Mutations in a minibinder designed against the mitochondrial ATP synthase delta subunit

The target was subunit delta of the mitochondrial ATP synthase F(1) complex from Dictyostelia: MIRSIIKSSNNLLKSNVAINSNKRFFATEASATSDLLTFSLLSPHQTIYKDKKAQLVTLPGAKGIFGVAKNHVPRIAELKPGVIQINHENGDLEKFFISGGFAFVNPDASCYINTIEAVPIDQLDAEEVKNGLARYTQLYNDAQEENAKAVALIGLETYQQMAFACGVSA

The starting design was an 85-residue minibinder: GKFKLTFKVPPLDDPEDPRYIYFFVIKDKLKVVQVDKDGNPLEPSKEIEAPLTTKMIYKLYLMAKEYFGEEKGEELLKELKKIAQ

The site spanned a largely hydrophobic strand surface of the target (Leu42, Ile76, Phe102, Phe104 and Tyr112), nearby loops and a helical stretch from Glu146 to Glu157. The binder's strands laid Ile21, Phe23 and Val32 against the target's phenylalanines, while its helices brought Tyr58, Tyr61, Leu62 and Lys81 to the helical stretch. All structures and binding outcomes here were predicted computationally, not measured. Each design was made from, and compared with, the best one so far, called the template.

The first design, with aspartate in place of Glu47 and arginine in place of Lys72, scored above the starting sequence. Binder loop residue 47 only grazed target Ile76 in either form, and position 72, in the second helix, had no stable contact. Elsewhere, binder Ile48 gained packing against target Ala77, while binder Lys46 lost its packing against target Pro74 and Ile76. These contacts did not explain the gain. Both mutations entered the template.

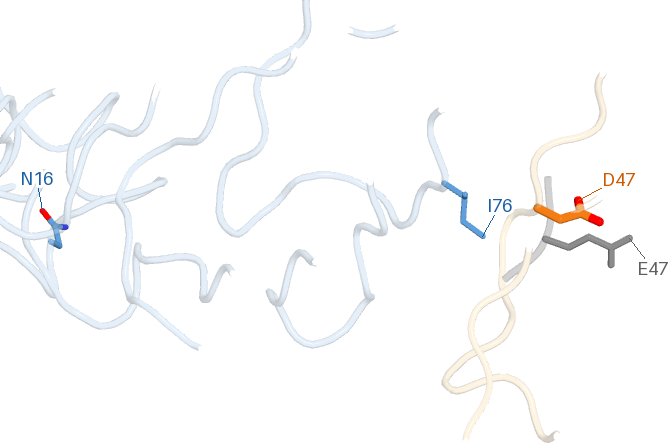
Aspartate (orange) in place of binder Glu47 (gray), with target Asn16 and Ile76 in blue. Only one of the repeated predictions is pictured each time, with dashes for its possible hydrogen bonds; the text counts only contacts that most of the models share.

With serine in place of Pro10 and leucine in place of Tyr58, the modelled interface deteriorated. In the binder's first helix, tyrosine had hydrogen-bonded to target Asn147 and rested against it and Ala150. Leucine reached target Ala150 and Ile154 but had no hydroxyl to offer the asparagine. Serine, in the first strand, lost only a marginal contact with target Leu42, so the tyrosine seemed the more likely cause. Neither mutation was kept.

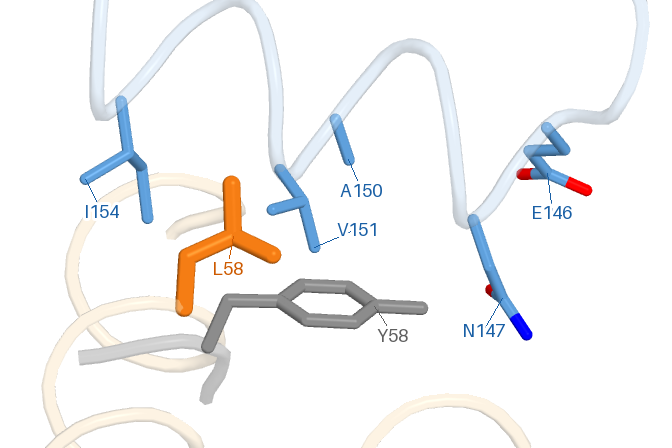
Leucine in place of binder Tyr58, with target Asn147, Ala150 and Ile154.

Serine in place of Gln34, together with glutamate in place of Lys46, left the prediction about level. The short serine in the third strand gave up glutamine's packing against target Phe104, and loop position 46 lost a backbone hydrogen bond to target Ile76. The binder shifted, bringing its Pro44 against target Pro74 and letting its Lys59 hydrogen-bond to the backbone of target Leu79, which may have offset the losses. The template was unchanged.

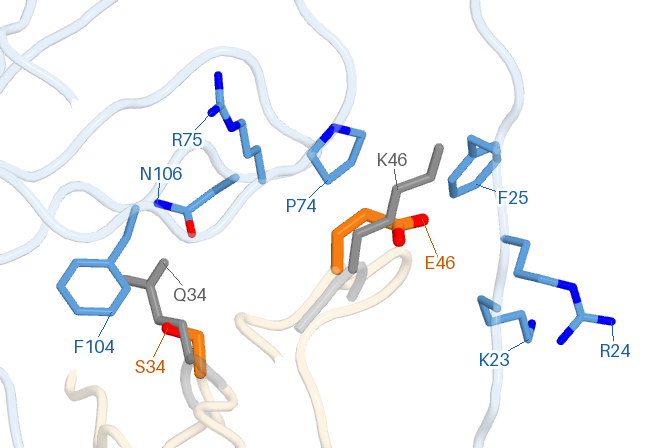
Serine and glutamate in place of binder Gln34 and Lys46, with the old binder overlaid on the new pose and target Pro74, Arg75, Phe104 and Asn106 shown.

Leucines in place of both Lys46 and Ile48 were expected to help. Where lysine had made a backbone hydrogen bond to target Ile76, Leu46 lay against target Pro74, Arg75 and Ile76. Leu48, in the fourth strand, retained isoleucine's contacts with target Ile76, Glu78 and Phe102, though not Ala77. Covering the proline and isoleucine with a nonpolar side chain at position 46 was a plausible source of the gain, but neither mutation was tested alone. Both were carried forward.

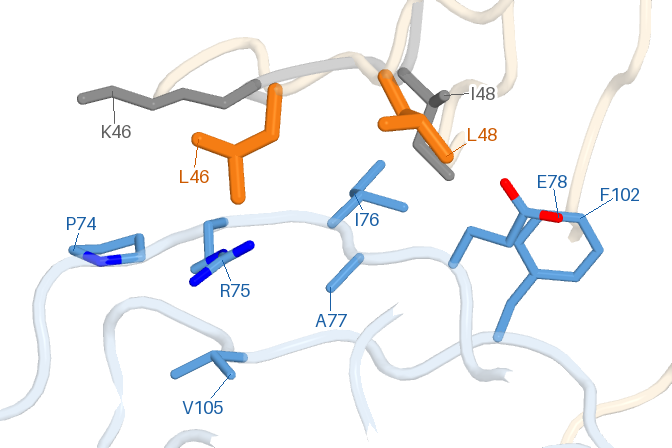
Leucines in place of binder Lys46 and Ile48, with target Pro74, Arg75, Ile76, Glu78 and Phe102.

For glutamine in place of Pro10 and serine in place of Lys81, the predicted effect was negative. Position 10 had no lasting contact before or after. Lys81 had extended from the binder's second helix to form a salt bridge with target Glu146 and a hydrogen bond with Asn147, and the short, uncharged serine made neither. Binder Tyr58 also lost its bond to that asparagine. Disruption of this polar cluster probably accounted for the decline, and the design was set aside.

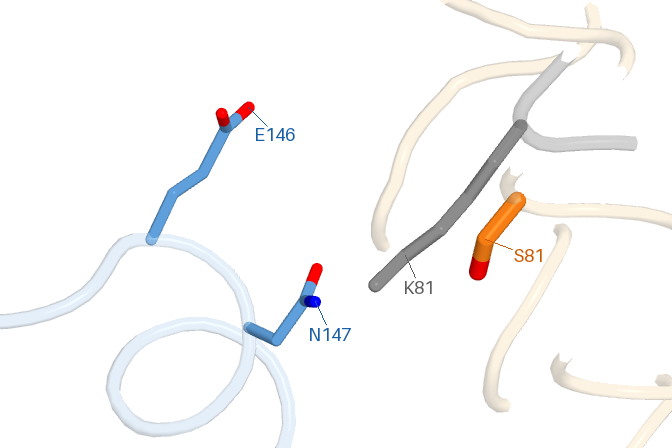
Serine in place of binder Lys81, with target Glu146 and Asn147.

A design with leucine in place of Pro11, asparagine in place of Leu12, methionine in place of Ala50 and glutamate in place of Lys55 scored far above the template. Binder loop residues 11 and 12 had only skimmed the target. Now Leu11 sat against target Phe104 and Tyr112, Asn12 met the same tyrosine, and neighbouring Asp13 hydrogen-bonded to target Thr47 and made a backbone hydrogen bond with target Lys50. Met50, in the fourth strand, made only light contact. Glu55, in the first helix, exchanged a salt bridge with target Glu157 for a presumably unfavourable pairing of like charges. The loop's closer fit against the aromatic rings thus seemed the best explanation, although no mutation was isolated. All four joined the template.

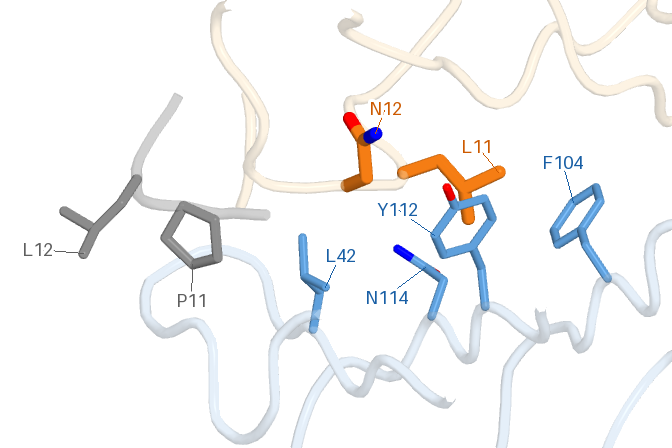
Leucine and asparagine in place of binder Pro11 and Leu12, with the old binder overlaid on the new pose and target Leu42, Phe104 and Tyr112 shown.

Glutamate in place of Leu11 and arginine in place of Met50 made the modelled interface deteriorate sharply. Glu11 still met target Tyr112 but no longer Phe104, while Arg50 turned a faint contact with target Glu78 into a salt bridge. Putting a carboxylate on the aromatic surface may have cost more than the new ion pair returned. The template stood.

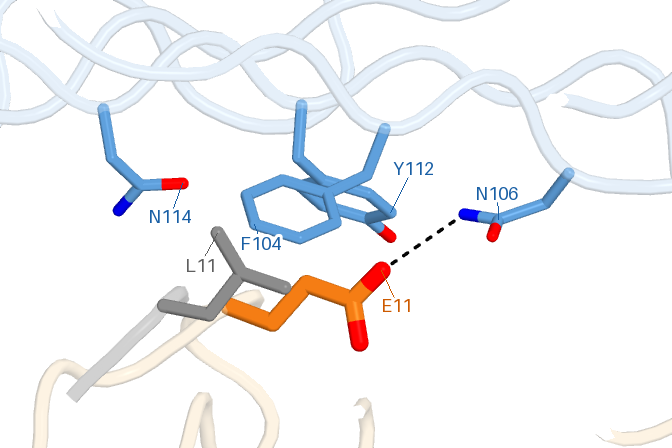
Glutamate in place of binder Leu11, with target Phe104 and Tyr112.

The predicted effect of valine in place of Leu30 and proline in place of Leu62 was roughly neutral. Position 30, in the third strand, stayed out of the interface. Leu62 had packed against target Val151 and Ile154, whereas proline only brushed target Ile116. Proline also tends to disturb helices, so its tolerance in the first helix was surprising. New contacts, including a hydrogen bond from binder Thr54 to target Glu146, may have compensated. Neither mutation was adopted.

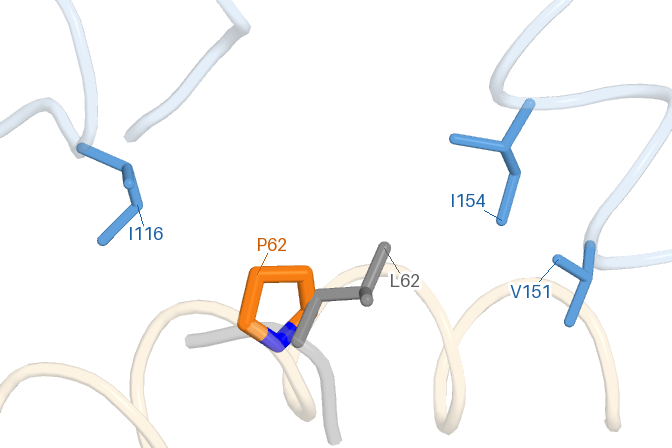
Proline in place of binder Leu62, with target Ile116, Val151 and Ile154.

Proline in place of Leu62, now paired with glutamate in place of Asp47, also scored about level with the template. Packing from position 62 against target Val151 and Ile154 was again lost, although binder Tyr58 picked up the valine, and residue 47 remained peripheral. Together, the two proline designs suggested that the contacts of Leu62 were dispensable. The template was retained.

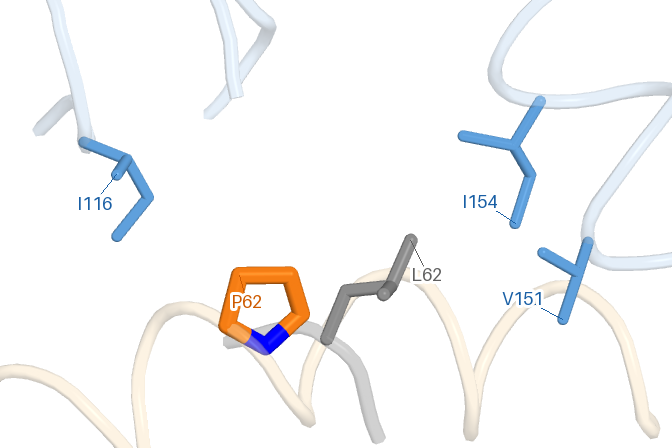
Proline in place of binder Leu62, shown with target Ile116 and the helical residues Val151 and Ile154.

Isoleucine in place of Asn12 and glutamate in place of Ile83 were expected to make little difference. Ile12 kept the contact with target Tyr112 and added target Leu42 and Lys50, but binder Asp13 let go of target Thr47. The loop appeared to have traded a polar interaction for nonpolar packing of similar value. Position 83, in the second helix, had no persistent target contact in either form. The pair was not carried forward.

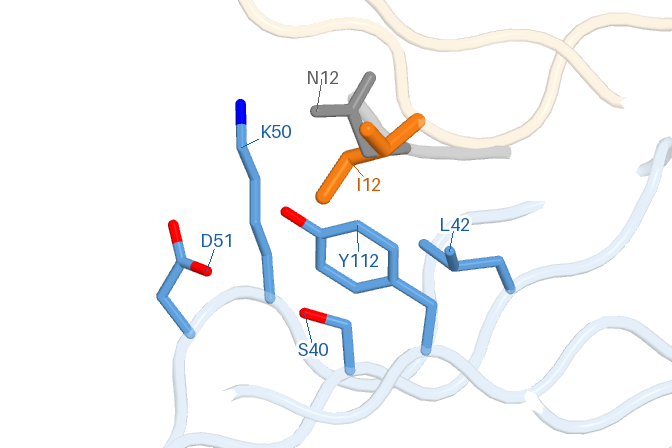
Isoleucine in place of binder Asn12, with target Leu42, Lys50 and Tyr112.

With leucine in place of Asp13 and aspartate in place of Gln34, the design scored below the template. Leu13 lay against target Gln46, abandoning the hydrogen bonds to target Thr47 and Lys50. Asp34, shorter than glutamine, still reached target Phe104 but lost target Tyr112 and the hydrogen bond to Asn106. Either set of losses could have been responsible, and both mutations were dropped.

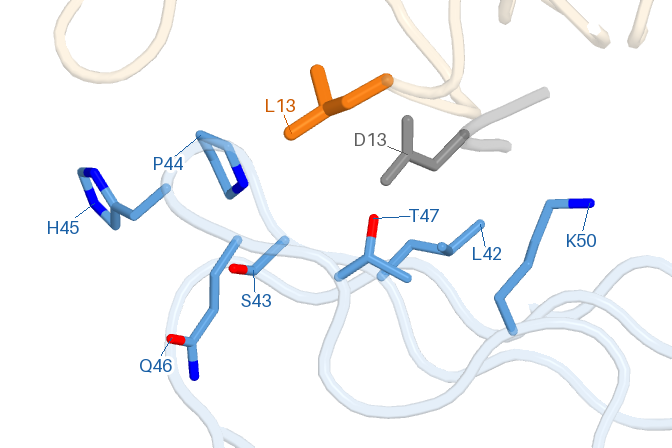
Leucine in place of binder Asp13, with target Gln46, Thr47 and Lys50.

Valine in place of Leu11 and aspartate in place of Tyr67 had a strongly negative predicted effect. The smaller valine touched target Tyr112 without spanning to Phe104. In the first helix, Asp67 stayed against target Pro44 but lacked tyrosine's hydrogen bond to target Asn114. Both side chains may simply have been too short, and neither was kept.

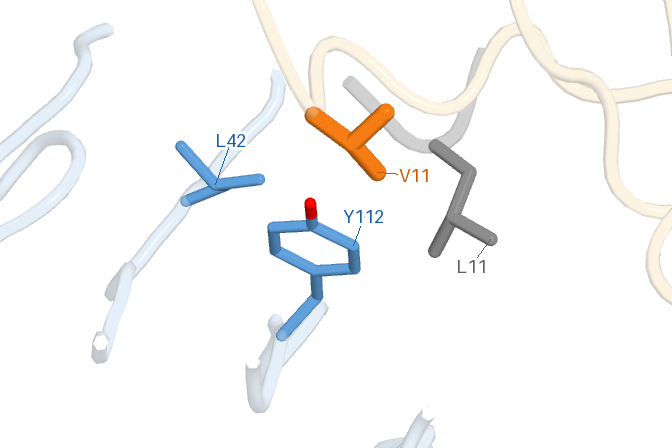
Valine in place of binder Leu11, with the old binder overlaid on the new pose and target Leu42 and Tyr112 shown.

Proline in place of Val9, isoleucines in place of Leu11 and Leu62, and tryptophan in place of Phe23 were together expected to hurt considerably. Trp23, in the second strand, preserved the contact with target Phe102, as binder Ile62 did those with target Val151 and Ile154. Ile11, however, left target Phe104 and Tyr112 for Thr47, and binder Asp13 lost its backbone bond with target Lys50. Pro9 lost a slight contact with target Asn114. A proline in the first strand, or isoleucine's branching near the backbone, may have displaced the loop. The design was discarded.

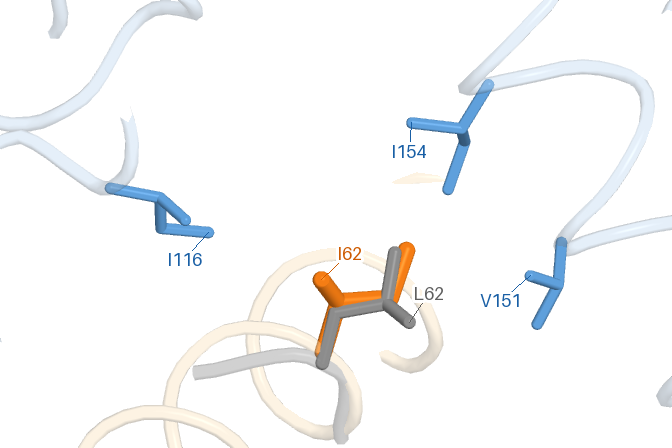
Isoleucine in place of binder Leu62, with target Ile116, Val151 and Ile154.

A design carrying tyrosine in place of Ile21 and arginine in place of Tyr58 scored far below the template. It could not be placed reliably on the target, so its contacts were unknown. Ile21, in the second strand, had lain against target Phe104 and Asn114, and binder Tyr58 against target Asn147 and Ala150. Crowding at the first site and a misplaced charge at the second were possible causes only. The template stayed as it was.

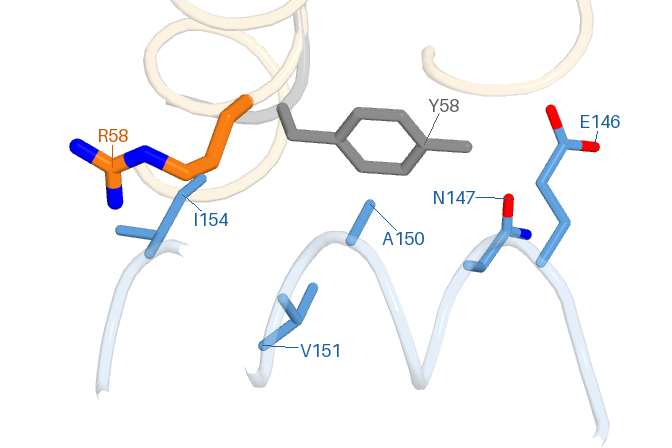
Arginine in place of binder Tyr58, with the variant overlaid on the template's pose and target Glu146, Asn147 and Ala150 shown.

With alanine in place of Leu11, tyrosine in place of Val33, aspartate in place of Leu46 and histidine in place of Lys59, the modelled interface deteriorated. Ala11 gave up the packing against target Phe104 and Tyr112, and binder Asp46 that against target Pro74 and Ile76. Strand position 33 and helix position 59 made only glancing contacts before and after, while binder Tyr61 and Leu62 lost their hold on the target helix. Reduced hydrophobic coverage was a likely cause, and the mutations were not retained.

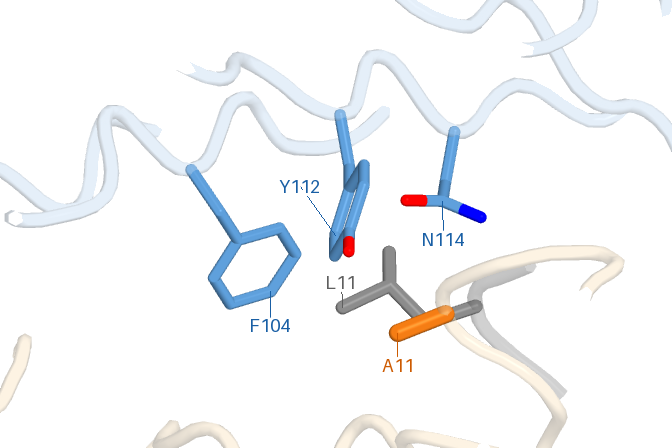
Alanine in place of binder Leu11, with target Phe104, Tyr112 and Asn114.

The best design overall was the sixth: GKFKLTFKVPLNDDPEDPRYIYFFVIKDKLKVVQVDKDGNPLEPSLDLEMPLTTEMIYKLYLMAKEYFGEERGEELLKELKKIAQ

It differed from the start by Leu11, Asn12, Leu46, Asp47, Leu48, Met50, Glu55 and Arg72. It scored far above the starting design, and its interface was predicted with confidence.

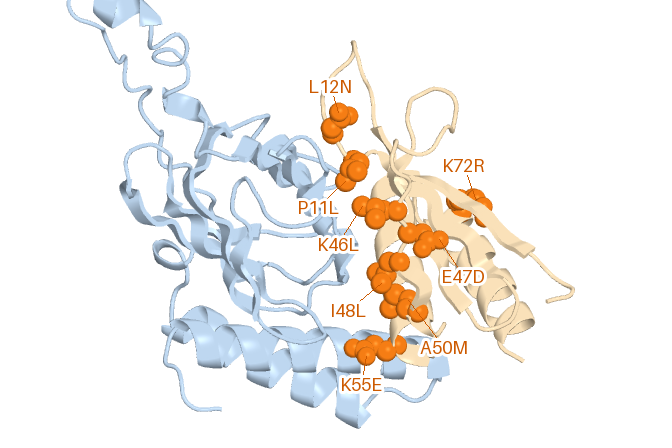
The final complex, with the target in pale blue, the binder in pale orange and side chains that differ from the start as orange spheres.

Overall, the predictions favoured nonpolar coverage of the target's strand surface. Leucine at binder position 11 was the only residue tried there that packed against both target Phe104 and Tyr112. Designs replacing it with glutamate, valine, isoleucine or alanine all scored lower, although each carried other mutations. Binder Ile21, Phe23 and Val32 covered the target's phenylalanines, and leucines at binder positions 46 and 48 suited the patch around target Ile76.

Around this core, the predictions favoured side chains able to reach polar partners: binder Tyr58 and Lys81 for target Asn147 and Glu146, binder Tyr67 for target Asn114 and, less certainly, binder Asp13 and Gln34 for target Thr47 and Asn106. Binder positions 12 and 62 were more tolerant, and salt bridges to target Glu78 or Glu157 were not required. The changes to avoid appeared to be charged or undersized residues on the aromatic patch, disturbance of the loop carrying Leu11, and removal of the tyrosine or lysine facing the target helix.